Researcher: The target is a phosphomevalonate dehydratase small subunit-like domain-containing protein from Ignicoccus: MTLKAFSRQVFEMKEVCGRALLVENLGKAEVVKVKGRISFLGEVNPKEGKLYDGRSIANRILIAKGPKGSTVGAYVIYALKYYSNAPLAIIFEEESDPIVVSGSVVAGITHGDKFGRIDVSDGELCEVIVDHGKLCLRC

The starting binder is a nanobody, numbered sequentially along its chain: QVQLQESGGGLVQAGGSLRLSCAASGNLSSFISVGWYRQAPGKEREFVAGILLSLPIYADSVKGRFTISRDNAKNTVYLQMNSLKPEDTAVYYCAAFDVERLRFYWGQGTQVTVSS

Structure prediction before any mutation:
């Protein structure tokens, strides 16, 4: 880790905002950043609250480019809540789809989309807030 | 053990309507969704419509034409299909999702054929 990278974390706050599709819980959590699009059916174990790669998403900020494989994702999103493993928020760079929106609404999980490029690192601590009707990440 | 029984399929002319029924029996306590999937010859099974808890969800291809509803007293889910098109021709399956077992239970299917 360089001094510049450390200084950016301490002295340079990043903020990126997008459309607030559902606002429930807000606050600080670590980011779990999925490379590319996410399939909730194919990539999420709701009983363990983990991605297939072993990273926990429970109470964390899940970031992905957008959804893929839109068939039953809503049911897995609800199952995350059912098992007390829901993420704090589900954040997409691009537009969400009705399946993920529906799952987030039923599960009561903060969800936003159309953030554009989110230049944050996996594991970084960020805060989810609402600012002027938009959902924002402040890191 | 959960059992799902579909009914109401048949032959209908394009522009017509059908109403499918799915009667569910058994222990439904861990089931969070009941709905409909369909499979045309040579194609993969696809989602049509479902009720997640109390929220109806529709595939884009049927939105505005199909309506899903539930009669809790009869443990029955209905799919009202209006403005039917030949591309709606498929076997329609009732499906229920068990959140504790993380799997679907399926009915035997009912054929819907839409003639042009």
């Amino acid at each position: 880790m360089t001094l510049k990278a450390f200084s950016r974390q301490v002295f340079e706050m990043k903020e990126v905002c997008g459309r607030a599709l559902l606002v429930e819980n807000l606050g600080k959590a670590e980011v779990v950043k999925v490379k590319g699009r996410i399939s909730f059916l194919g990539e999420v174990n709701p009983k363990e609250g983990k991605l297939y790669d072993g990273r926990s998403i429970a109470n964390r900020i899940l970031i992905a480019k957008g959804p893929k494989g839109s068939t039953v994702g809503a049911y897995v999103i609800y199952a995350l809540k059912y098992y007390s493993n829901a993420p704090l928020a589900i954040i997409f760079e691009e537009e969400s789809d009705p399946i993920v929106v529906s799952g987030s609404v039923v599960a009561g999980i903060t969800h936003g989309d159309k953030f554009g490029r989110i230049d944050v690192s996996d594991g970084e601590l960020c805060e989810v807030i609402v600012d002027h009707g938009k959902l924002c990440l402040r890191c | 053990q959960v059992q799902l029984q579909e009914s109401g399929g048949g032959l209908v002319q394009a522009g017509g309507s059908l109403r499918l029924s799915c009667a569910a029996s058994g222990n439904l306590s861990s089931f969070i969704s009941v709905g409909w999937y369909r499979q045309a010859p040579g194609k993969e099974r696809e989602f049509v419509a479902g009720i997640l808890l109390s929220l109806p969800i529709y595939a884009d291809s049927v939105k505005g034409r199909f309506t899903i509803s539930r009669d809790n007293a009869k443990n029955t889910v209905y799919l009202q299909m209006n403005s039917l098109k030949p591309e709606d021709t498929a076997v329609y399956y009732c499906a229920a999702f068990d959140v504790e077992r993380l799997r679907f239970y399926w009915g035997q299917g009912t054929q819907v054929t839409v003639s042009s």

How does it sit?

Modeller: All structures and outcomes here come from computed predictions, not measured affinities. The binder covers a mostly helical patch. Its Ile32, Ser33, Leu52, Phe97 and Phe104 surround target Tyr75, CDR2 reaches target Ser102 and Val106, and CDR3 extends to target Tyr82, Tyr83 and the Pro46–Lys47 loop. Each candidate is compared with its parent, the best design so far.

Researcher: What does L52Y+E100V do?

Modeller: It is predicted to be severely damaging. Binder Leu52 lay against target Ala74, Tyr75 and Val106, while binder Glu100 hydrogen-bonded to target Lys47, Tyr82 and Tyr83. The candidate has no reliable placement, so either mutation could be responsible.

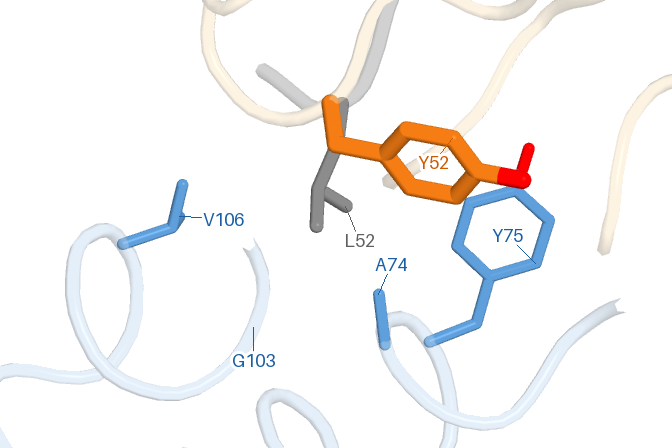
L52Y overlaid on the parent's pose near target Ala74, Tyr75 and Val106, with the old side chain gray, the new orange and the target blue. Dashes in these pictures mark polar contacts in a single prediction; the description keeps to bonds found in a majority of the models.

Researcher: And S33A+L52F+F104M?

Modeller: This is predicted to improve binding and becomes the parent. Binder Phe52 keeps leucine's contacts and adds target Tyr78, suggesting that a larger nonpolar ring fills this site better. Binder Ala33 still meets target Tyr75, and Met104 still meets target Val72 and Tyr75. Elsewhere, binder Tyr37 gains a hydrogen bond to target Thr71 and Phe97 reaches target Val72, while Leu55 loosens from target Val106. No single mutation can take the credit.

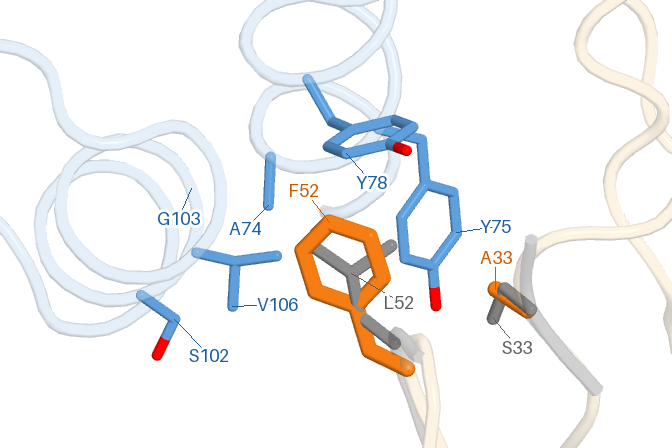
L52F and S33A beside target Ala74, Tyr75, Tyr78 and Val106.

Researcher: What about I57V+E100L?

Modeller: It is far less likely to bind, by the model, and finds no dependable pose. Binder Ile57 only grazed target Ser102, and Glu100 bonded to target Lys47 through its backbone. Those contacts don't explain so large a loss.

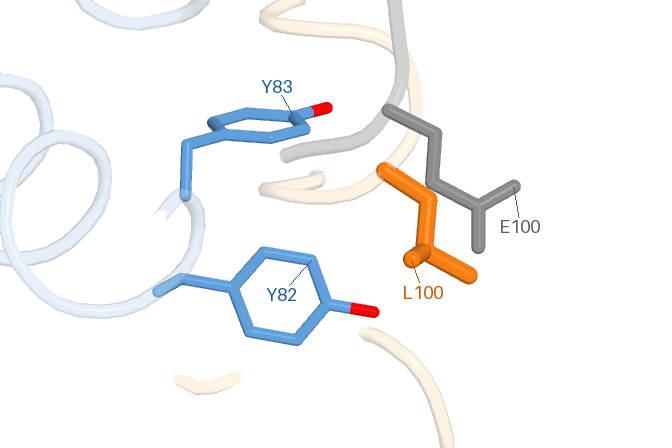
E100L beside target Tyr82 and Tyr83.

Researcher: How does I32P+E100Q fare?

Modeller: Predicted binding falls sharply. Binder Ile32 rested on target Tyr75 and Tyr78, and the new contacts are uncertain. Proline may distort CDR1, or removing the charge at binder position 100 may matter.

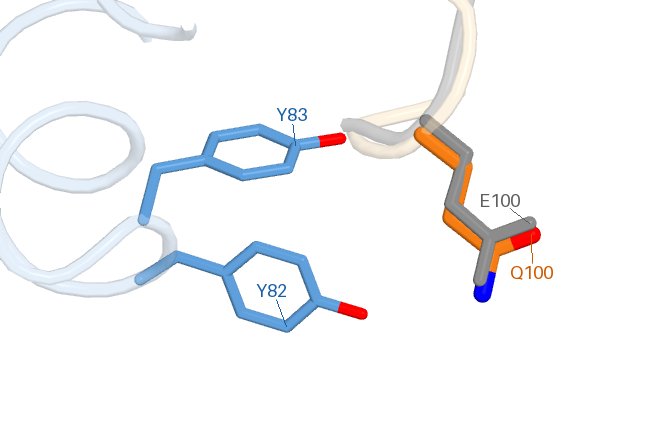
E100Q overlaid on the parent's pose near target Tyr82 and Tyr83.

Researcher: What follows from A33Y+L55S+F97I?

Modeller: The combination is predicted to be very damaging, with no settled pose. Binder Ala33 and Phe97 both touched target Tyr75, so tyrosine may crowd that ring while isoleucine removes an aromatic partner. Binder Leu55 only brushed target Val106.

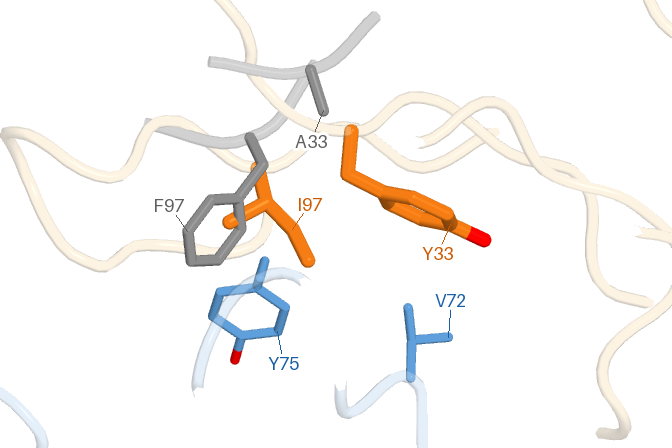
F97I and A33Y beside target Val72 and Tyr75.

Researcher: And I32Y+V99W?

Modeller: They are predicted to impair binding greatly. Binder Ile32 sat against target Tyr75 and Tyr78, and Val99 against target Ala79 and Tyr82. Bulky rings may not fit there, though the candidate's placement is too uncertain to tell.

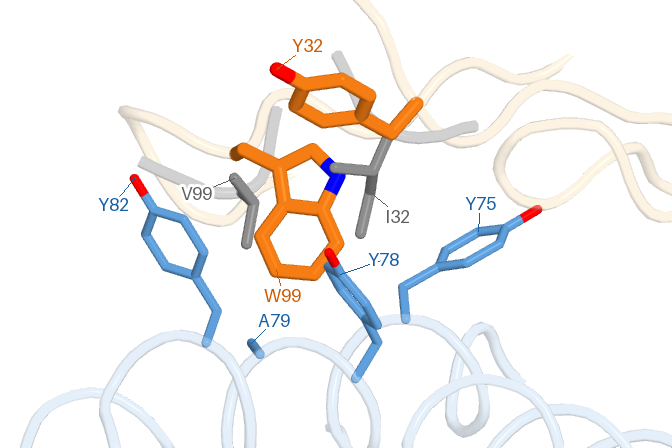
V99W and I32Y beside target Tyr75, Tyr78, Ala79 and Tyr82.

Researcher: What does F97W+L102G do?

Modeller: By the model, binding becomes much less likely, and no clear pose emerges. Tryptophan may be too large where binder Phe97 met target Val72 and Tyr75, and glycine removes the side chain that covered target Pro46 and Lys47.

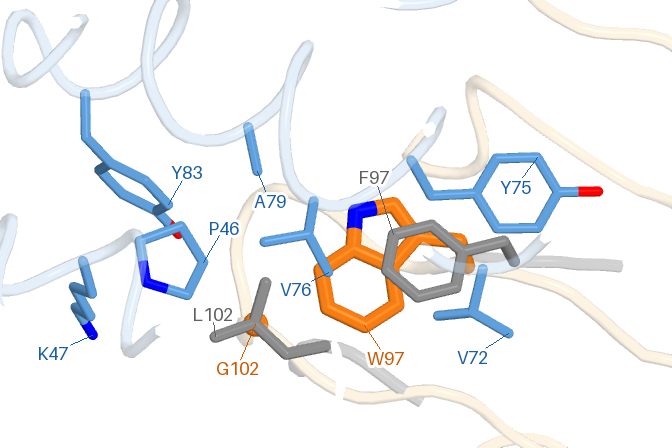
F97W and L102G beside target Pro46, Lys47, Val72 and Tyr75.

Researcher: How about D98S+V99I?

Modeller: The pair is predicted to be advantageous and is carried forward. Binder Ile99 retains valine's packing on target Ala79 and Tyr82 and its backbone hydrogen bond to target Tyr83, and now reaches target Tyr78. The extra carbon plausibly fills a gap, although binder Leu53 loses target Val106. Binder residue 98 makes no consistent contact before or after, but losing its charge could contribute.

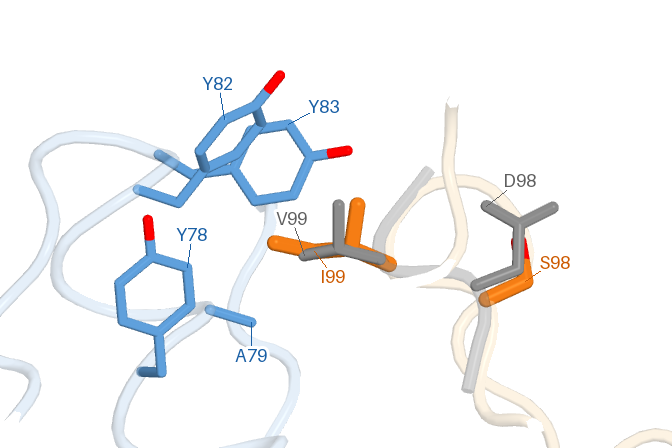
V99I and D98S beside target Tyr78, Ala79, Tyr82 and Tyr83.

Researcher: And I32V+F97Y?

Modeller: This is predicted to be strongly damaging. Binder Val32 keeps target Tyr78 but loses Tyr75. Binder Tyr97 keeps phenylalanine's partners, perhaps at the cost of burying a hydroxyl. New contacts from binder Phe52 to target Gly103 and binder Leu53 to target Val106 don't compensate.

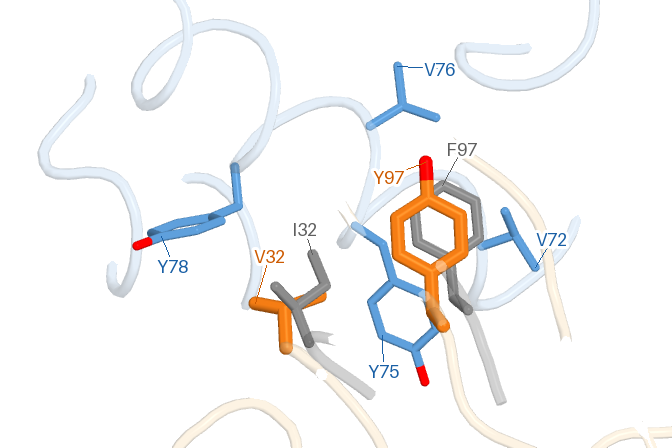
F97Y and I32V beside target Val72, Tyr75 and Tyr78.

Researcher: What happens with I32F+F52M+F97V?

Modeller: It is far less likely to bind, by the model, and cannot be placed reliably. All three binder positions bordered target Tyr75. The replacements remain hydrophobic, which suggests that shape matters too.

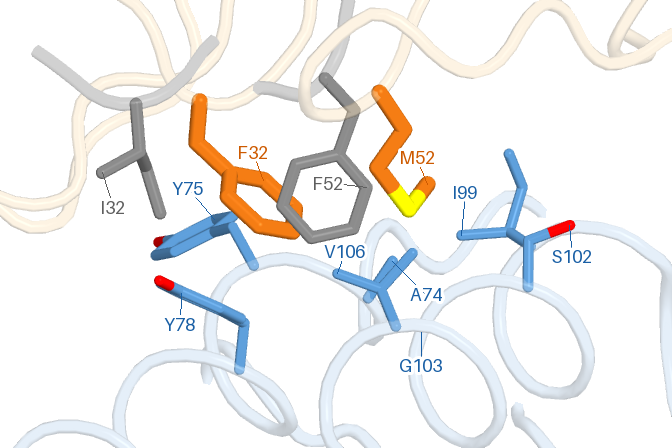
F52M and I32F beside target Ala74, Tyr75, Tyr78 and Val106.

Researcher: And F52N+I99L?

Modeller: A large loss of binding is predicted, without a trustworthy pose. Asparagine puts a small polar amide where binder Phe52 covered target Ala74, Tyr75, Tyr78 and Val106, probably a poor match. Leucine also reshapes the side chain that faced target Tyr78 and Ala79.

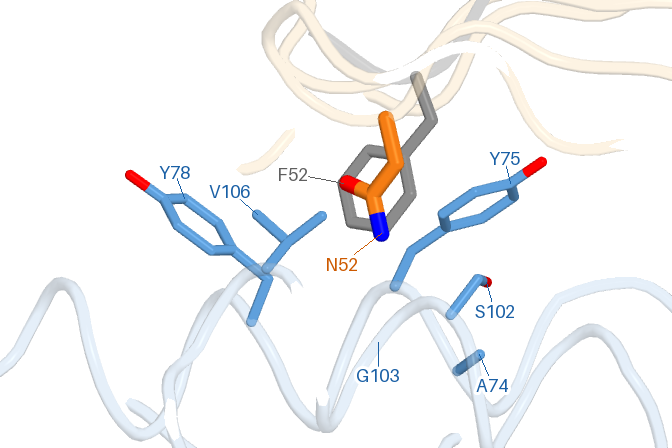
F52N beside target Ala74, Tyr75, Tyr78 and Val106.

Researcher: What about I99L+L102T?

Modeller: It is predicted to impair binding. Binder Leu99 trades packing on target Tyr78 for Tyr83, keeping the backbone bond. Binder Thr102 still touches target Pro46 and Lys47, and Phe97 adds target Val76. The shifted branch or threonine's smaller nonpolar surface may account for the decline.

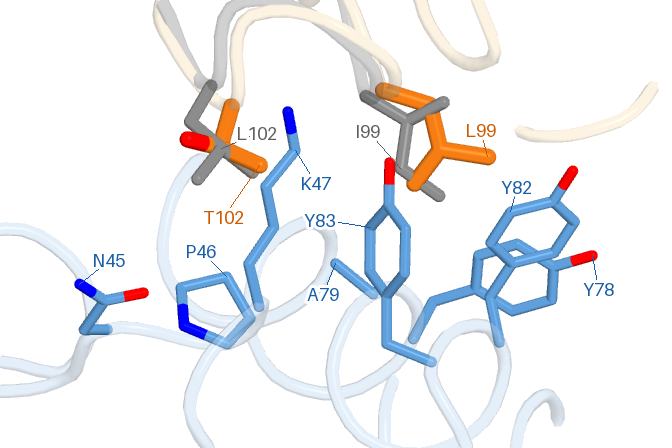
I99L and L102T beside target Pro46, Lys47, Tyr78 and Tyr83.

Researcher: How does A33S+F52D fare?

Modeller: It is predicted to be highly damaging, leaving the pose unresolved. Serine restores the starting residue beside target Tyr75. Aspartate seems the likelier cause, since it replaces a ring with a charge against a largely nonpolar surface.

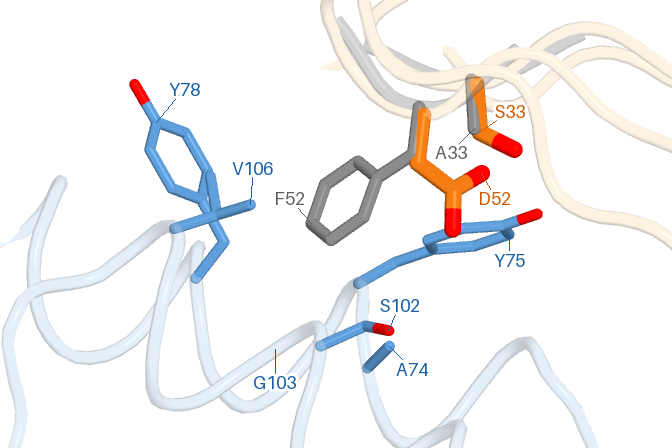
F52D and A33S overlaid on the parent's pose near target Tyr75, Tyr78 and Val106.

Researcher: And I32V+L53N+E100Y?

Modeller: Binding is predicted to suffer greatly. Binder Asn53 gains a hydrogen bond to target Tyr78, and Tyr100 bonds to and lies against target Tyr82, but binder Val32 again loses target Tyr75. Added hydrogen bonds need not help, because polar groups must give up water to form them.

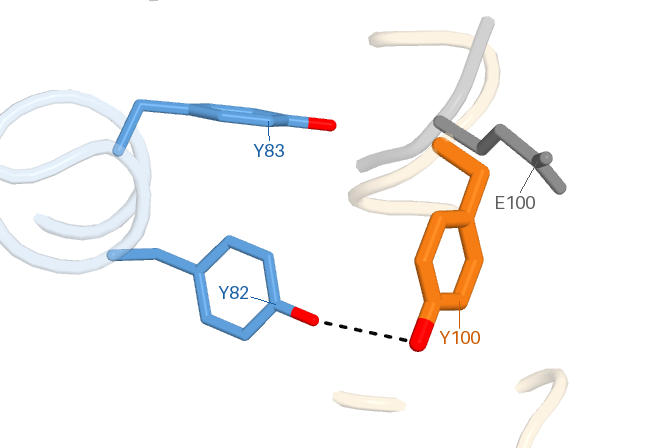
E100Y beside target Tyr82 and Tyr83.

Researcher: What does F52L+F97I do?

Modeller: The model makes it much less likely to bind and gives no firm placement. Both mutations remove aromatic neighbours of target Tyr75, and smaller branched chains may cover it poorly.

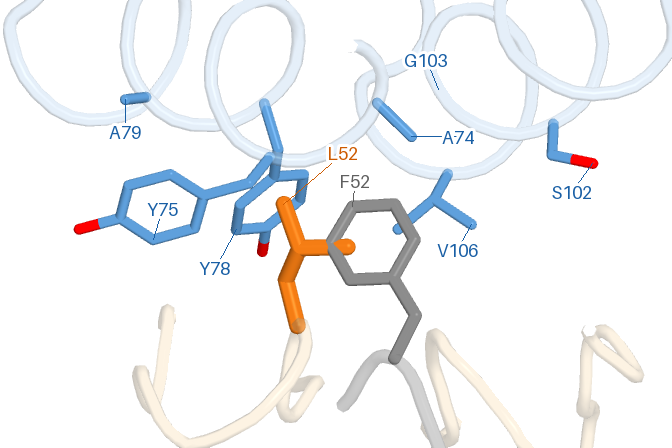
F52L beside target Ala74, Tyr75, Tyr78 and Val106.

Researcher: How about I32V+L53A+L102N?

Modeller: These are predicted to impair binding severely, and the new contacts are unclear. The parent's side chains covered target Tyr75, Tyr78, Pro46 and Lys47, so shorter or polar replacements probably sacrifice packing at several places.

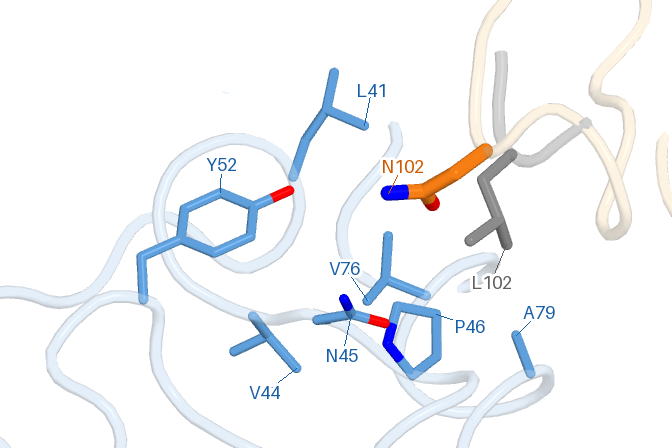
L102N beside target Leu41, Pro46, Val76 and Ala79.

Researcher: And I57L+L102I?

Modeller: This candidate is more likely to bind, by the model, and replaces the parent. Binder Leu57 skims the target's Ile99 and Ser102, where isoleucine had no lasting contact. Binder Ile102 keeps target Pro46 but loses Lys47, and binder Phe52 adds target Gly103. These small shifts don't clearly explain the gain.

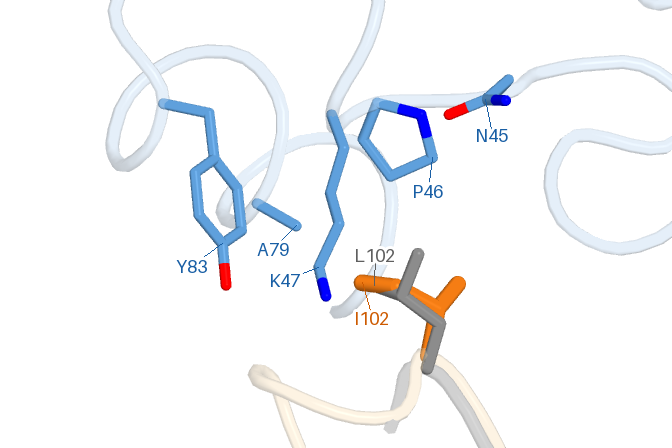
L102I beside target Pro46, Lys47, Ala79 and Tyr83.

Researcher: Which design is best overall?

Modeller: That last candidate, carrying S33A+L52F+I57L+D98S+V99I+L102I+F104M. Its interface is modelled confidently, and it is predicted to be far more likely to bind than the start: QVQLQESGGGLVQAGGSLRLSCAASGNLSSFIAVGWYRQAPGKEREFVAGIFLSLPLYADSVKGRFTISRDNAKNTVYLQMNSLKPEDTAVYYCAAFSIERIRMYWGQGTQVTVSS

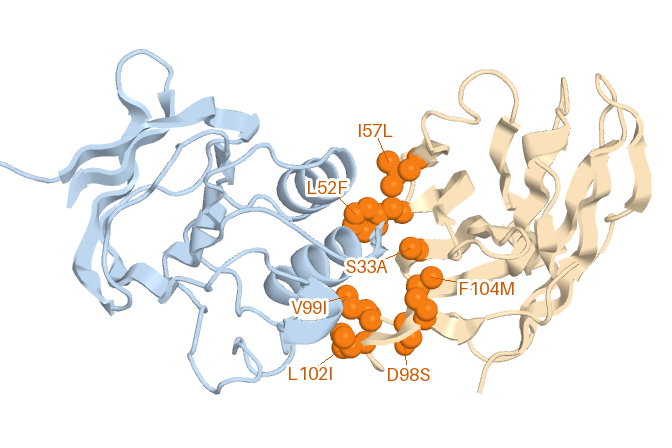
The final complex, with the target pale blue, the binder pale orange and side chains that differ from the start as orange spheres.

Researcher: What does this target want from a binder?

Modeller: The predictions favor closely fitted nonpolar side chains around target Tyr75 and Tyr78. On the binder, that means phenylalanines at 52 and 97, isoleucine at 32, a small residue at 33, and support from Leu53 and Met104. Branched hydrophobic residues extend the patch, with binder Ile99 on target Tyr78, Ala79 and Tyr82, and binder Ile102 on target Pro46. Hydrogen bonds link binder Tyr37 to target Thr71, and the CDR3 backbone to target Lys47 and Tyr83.

They disfavor polar or charged residues at binder position 52, shortening Ile32, replacing Phe97, large rings at 32, 33 or 99, and glycine or polar residues at 102. They also favor keeping Glu100, though its contacts don't reveal why. Every candidate combines mutations, so these preferences for individual positions remain inferences.